Editing a helical minibinder against a thioredoxin family protein

The surface we are looking at belongs to a thioredoxin family protein from Bacillaceae. It has a hydrophobic patch of proline, isoleucine and tryptophan, bordered by polar loops and charged helices, and a 71-residue minibinder covers it with two helices. Every structure and binding effect here is computed, and none is measured.

The target sequence: MSNKKLVSIEDFNEIKDKDVFFIFKHSTTCPISGSAFEEWNNFNDDFPHAKYYSLFVQEARELSNYIAESYNVKHESPQVLLVKNGEVVWHTSHWKITYSNLQDIWNQHFTN

The starting binder: STLTQEERMELAPRAYDLLYEMEEEVTDPEERARVARALEELRPYMRELFRPYFEEMARERAARLRRRAAA

In silico complex, binder last:
């Protein structure tokens, strides 16, 4: 299942009420973000039943700030947010974005 | 040096995030240029600092793909 790219606040408002989804914040100028994005994409491919969204901060700075304000979670990049029932229930950033950590959070929130 | 590698790995990405945020907020051209230079210097430092992480993640990705191809 492929990532859907969010660009505008309208794009986010169309999905924000879904029961559960992940958002990835990617920064093309941050040295860590490329590797984290590959970890994210591999995780998405292996766990296709969840909804996955991404944004590129350089293209969507207003949206990125809006998301941080809406959830009251400090912006970092790269960053992954897990949203359940309108709340961020888990987030991580930078070099901690790994397939293993994403798999662990998946198992905590999506099994049983 | 005064900082461990672990401390540098925690601090450098946070510094990058803050500098990136400052670049948007600062209106004085001279100060904005200083922030831009700091970002340009920090990028290669972070690339080198996180090289072991990048290499380990690449190895793990390749191993996962090989296991899938063999299944």
């Amino acid at each position: 299942m492929s990532n859907k790219k969010l660009v505008s606040i309208e794009d986010f408002n169309e999905i924000k009420d879904k029961d559960v989804f992940f958002i990835f914040k990617h920064s093309t100028t941050c040295p860590i973000s490329g590797s984290a994005f590959e970890e994210w994409n591999n995780f998405n491919d292996d766990f296709p039943h969840a909804k996955y969204y991404s944004l590129f901060v350089q293209e969507a700075r207003e949206l990125s700030n809006y998301i941080a304000e809406s959830y009251n979670v400090k912006h970092e990049s790269p960053q992954v947010l897990l949203v359940k029932n309108g709340e961020v229930v888990w987030h991580t950033s930078h070099w901690k974005i790994t397939y293993s950590n994403l798999q662990d959070i998946w198992n905590q929130h999506f099994t049983n | 040096s005064t900082l461990t590698q672990e401390e540098r790995m925690e601090l450098a990405p946070r510094a990058y995030d803050l500098l990136y945020e400052m670049e948007e907020e600062v209106t004085d051209p001279e100060e904005r240029a200083r922030v831009a230079r700091a970002l340009e210097e920090l990028r290669p430092y972070m690339r080198e600092l996180f090289r072991p992480y990048f290499e380990e993640m690449a190895r793990e990705r390749a191993a996962r793909l090989r296991r899938r191809a063999a299944a």

The binder's first helix runs past the target's T29, H94 and R61. Its second crosses the patch, P31, I32 and W95, and continues toward the target's acidic E38, E39 and D46. Each variant makes an edit to the binder and is compared with the parent, the best design so far.

We begin with R47G, and relative to the parent, predicted binding deteriorates sharply. The parent's arginine, in the second helix, rests against the target's P31. The variant cannot be placed reliably, so its contacts are unknown. Glycine removes the side chain and tends to loosen helices, and either could matter.

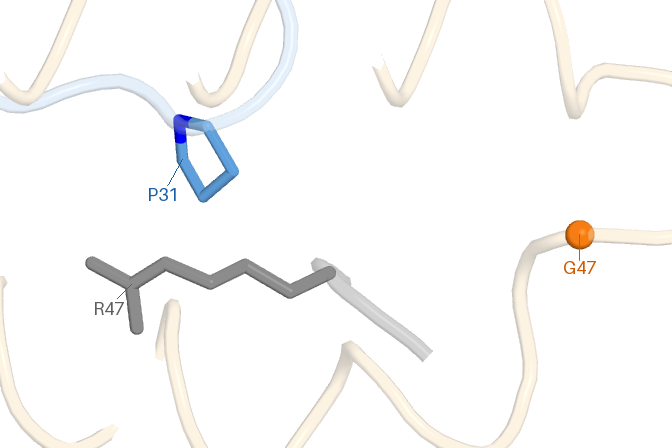
R47G near the target's P31, laid onto the parent's pose, with the old side chain gray, the new one orange and target residues blue. Throughout, dashed lines are the polar contacts of just the one model drawn; some don't hold up in repeat predictions, and the text doesn't count them.

Basically, R68L pushes predicted binding downward. Near the binder's C-terminus, the arginine forms a salt bridge with the target's D46, while leucine finds no lasting contact. A purely hydrocarbon side chain presumably has little to offer that carboxylate.

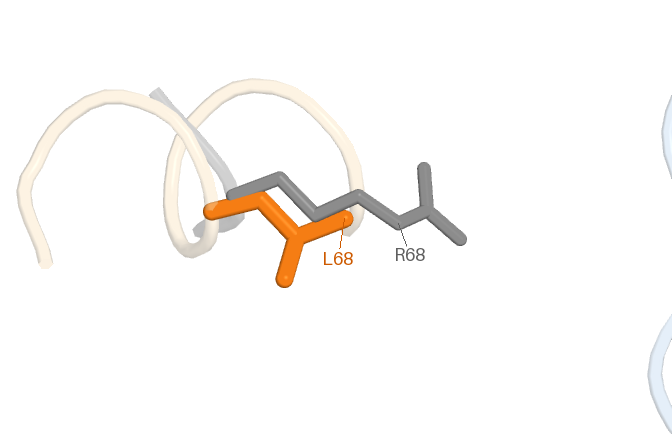
R68L, with the old binder laid onto the new pose and no target residue close enough to draw.

Once Y16F is made, the binder is expected to grip about as tightly as the parent does. This first-helix tyrosine hydrogen bonds to the target's T29 and lies against C30 and P31. Phenylalanine loses the hydrogen bonding but touches all of those residues, so the hydroxyl appears dispensable.

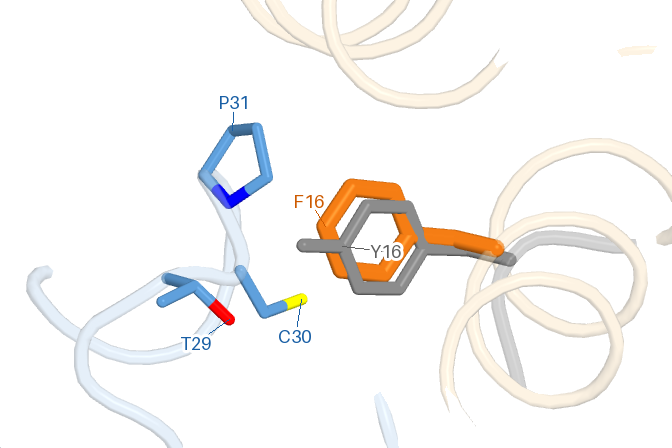
Y16F with the target's T29, C30 and P31.

Variant F50N, set against the target, gives a large loss in predicted affinity. The phenylalanine sits in the second helix against the target's I32 and W95. With asparagine there is no trustworthy model of the complex, but a small polar amide is probably a poor cover for these greasy side chains.

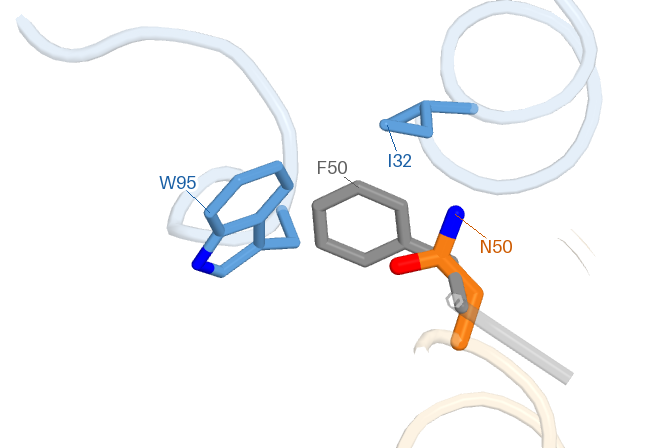
F50N with the target's I32 and W95.

For R47H, predicted binding persists essentially unchanged. Histidine leans on the target's P31 as arginine does, although contacts shift around the binder's D17. Position 47 apparently does not require arginine's length or full positive charge.

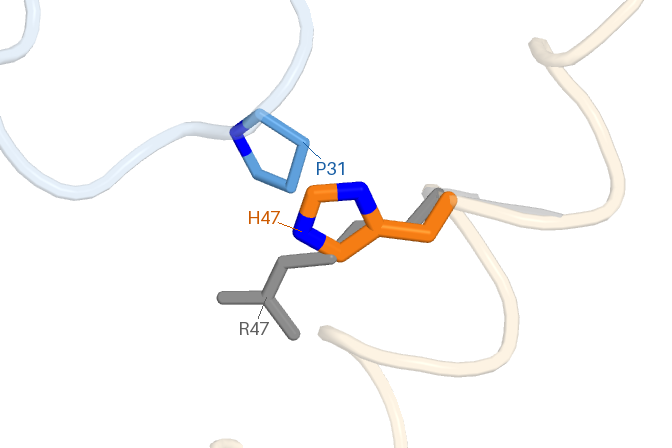
R47H with the target's P31.

The edit F50M moves computed binding down. Methionine still reaches the target's I32 and W95, while the binder's Y20 loses its hydrogen bond to the target's R61. Being hydrophobic seems insufficient here, and a flexible chain may fit the patch less well than a flat ring.

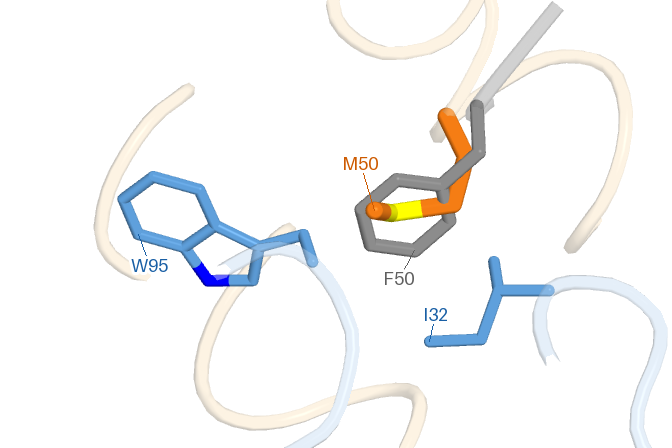
F50M with the target's I32 and W95.

With E24D in place, the modelled grip is about as tight as the parent's. In the first helix, glutamate lies against the target's R61 and forms a salt bridge with it. Aspartate, though shorter, does the same, which probably explains the tie.

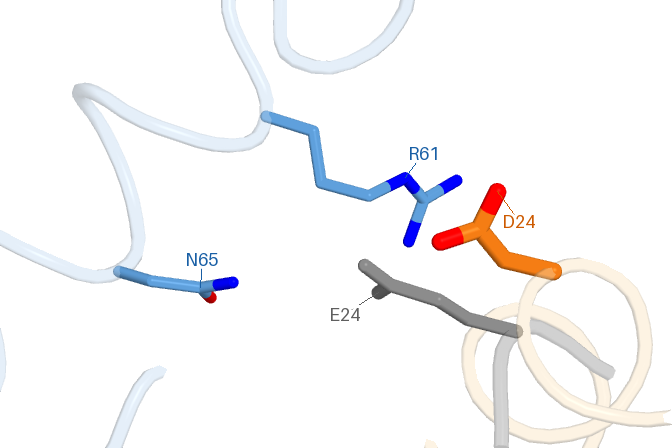
E24D with the target's R61 and N65.

Variant Y53I shows no real change in predicted affinity. This second-helix tyrosine rests on the target's W95 and hydrogen bonds to the backbone of I97, whereas isoleucine only grazes W95. Those interactions look useful, yet they seem to contribute little on balance.

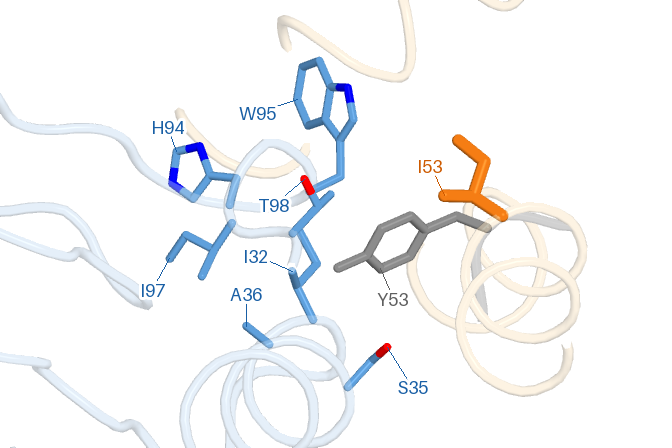
Y53I with target residues including W95 and I97.

Next is M46V, and predicted binding deteriorates greatly. The methionine reaches from the second helix to the target's P31 and I32. The valine variant has no dependable placement, so we can only infer the cause: valine is shorter, and its branching next to the backbone suits helices less well.

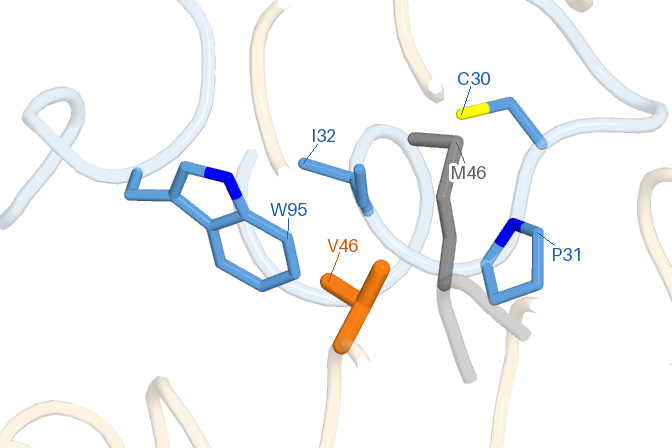
M46V with the target's C30, P31, I32 and W95.

In effect, R47I pushes predicted binding nowhere. Isoleucine keeps the contact with the target's P31. Since arginine, histidine and isoleucine all serve and glycine does not, this position seems to need a substantial side chain without being particular about its chemistry.

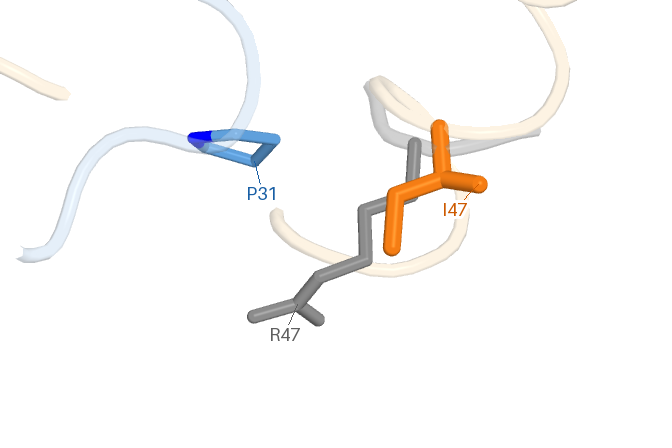
R47I with the target's P31.

Once F50Y is made, the binder should hold about as tightly as the parent, by the calculation. Tyrosine keeps the six-membered ring against the target's I32 and W95. Contacts along the binder's first helix rearrange, but the added hydroxyl appears to be tolerated.

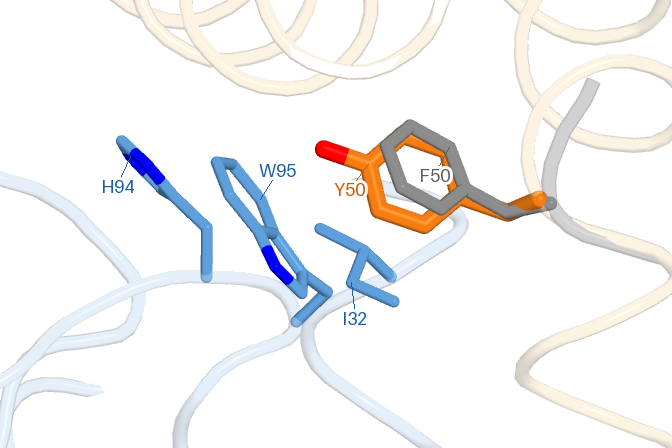
F50Y with the target's I32, H94 and W95.

Variant R68Q yields no appreciable change in computed affinity. Glutamine replaces the salt bridge to the target's D46 with a hydrogen bond. Taken with the leucine result, this suggests that a polar partner for D46 is enough, charged or otherwise.

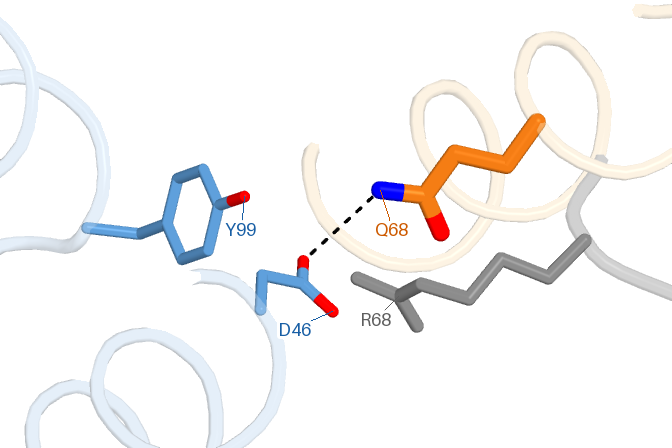
R68Q with the target's D46 and Y99.

For F50W, predicted binding deteriorates relative to the parent. Tryptophan still contacts the target's I32 and W95, and the binder's Y20 loses a hydrogen bond to the target's Q58. The contacts do not settle the cause, but the larger ring system may fit awkwardly where phenylalanine and tyrosine are comfortable.

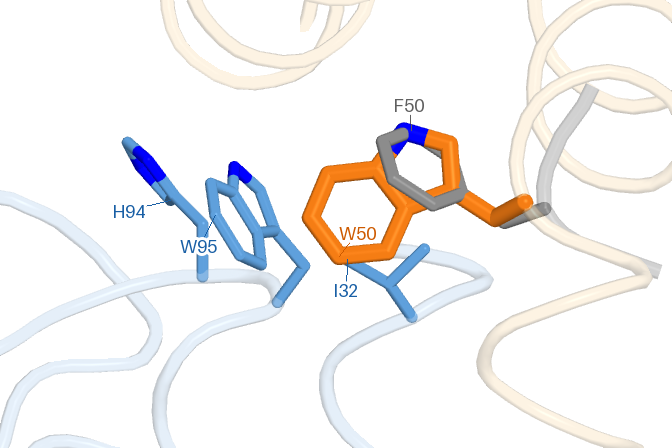
F50W with the target's I32, H94 and W95.

Basically, Y20E pushes predicted binding upward. The first-helix tyrosine hydrogen bonds to the target's Q58 and R61 and lies against that arginine. Glutamate keeps a hydrogen bond to Q58, adds bonds to S27 and T29, and forms a salt bridge with the target's R61. A carboxylate plausibly suits this cluster of hydrogen bond donors better than a phenol does. This variant becomes the parent.

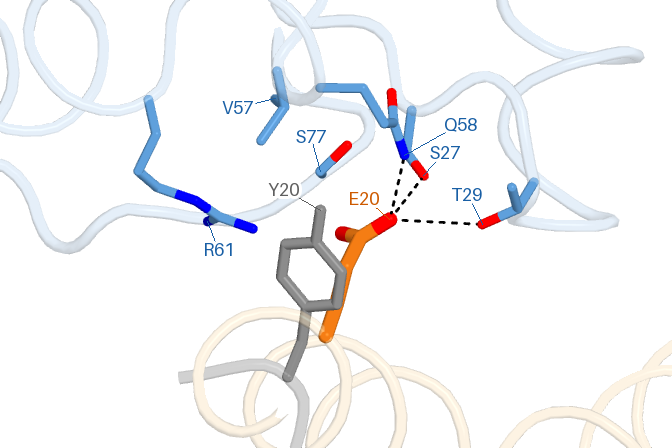
Y20E with target residues including S27, T29, Q58 and R61.

Once R43Y is added, the binder is predicted to grip more loosely than this new parent. Arginine and tyrosine both touch the target's P31 from the second helix. However, the binder's Y16 loses a hydrogen bond to the target's T29, and its E20 loses one to Q58. The ring may be disturbing the neighbouring polar network.

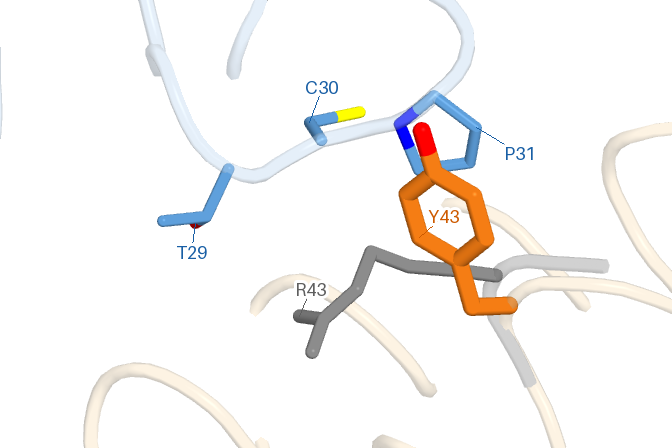
R43Y with the target's T29, C30 and P31.

Variant E24Y, built on the parent carrying Y20E, gives a gain in predicted affinity. Glutamate's salt bridge with the target's R61 disappears, while tyrosine stays against that arginine. Aromatic rings often pair well with arginine, and with the binder's E20 already supplying negative charge nearby, a ring may be worth more than another acid. That is an inference, since no new contact accounts for the gain. This edit is kept too.

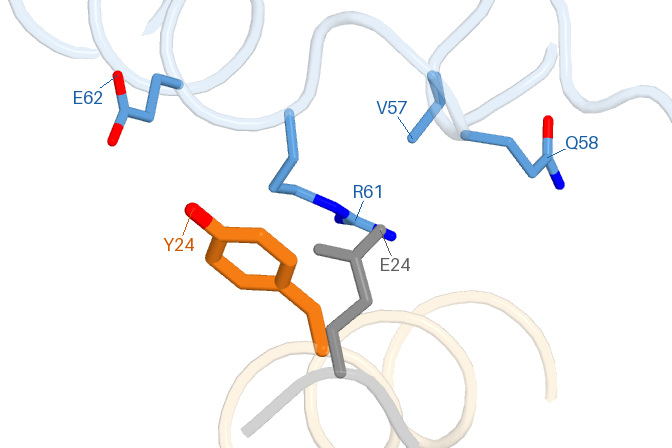
E24Y with the target's V57, Q58, R61 and E62.

The best design overall is therefore Y20E+E24Y. Its predicted binding is far better than the starting binder's, and its interface is modelled with confidence. In this final model, the binder's E20 hydrogen bonds to the target's S27, T29, Q58 and S77, and its link to the target's R61 appears as a backbone hydrogen bond in place of the salt bridge.

The final binder: STLTQEERMELAPRAYDLLEEMEYEVTDPEERARVARALEELRPYMRELFRPYFEEMARERAARLRRRAAA

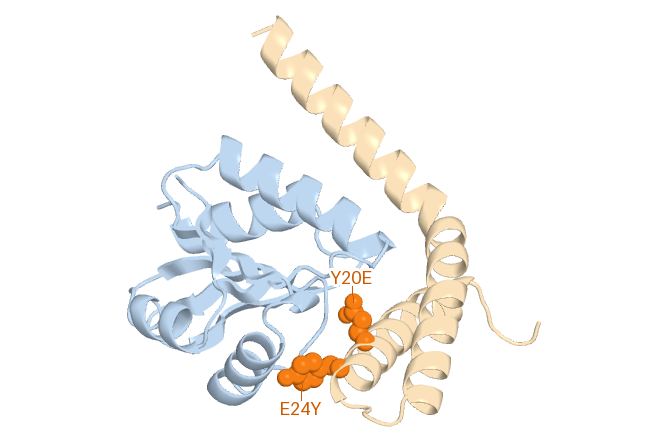
The final complex, with the target pale blue, the binder pale orange and the side chains changed from the start as orange spheres.

So what does this target want? Over its P31, I32 and W95, the predictions favor well-fitted hydrophobic side chains: methionine over valine at binder position 46, and phenylalanine or tyrosine at 50, avoiding asparagine, methionine and tryptophan. Position 47 accepts varied side chains but not glycine, and 43 does better with arginine than with tyrosine.

At the polar border, the predictions favor glutamate at binder position 20, facing the target's S27, T29 and Q58, and, alongside it, tyrosine at 24 against the target's R61. At 68 they favor arginine or glutamine for the target's D46, and leucine is best avoided. The binder's position 16 can do without its hydroxyl, and 53 accepts isoleucine, so a hydrogen bond in the model does not always mean stronger predicted binding.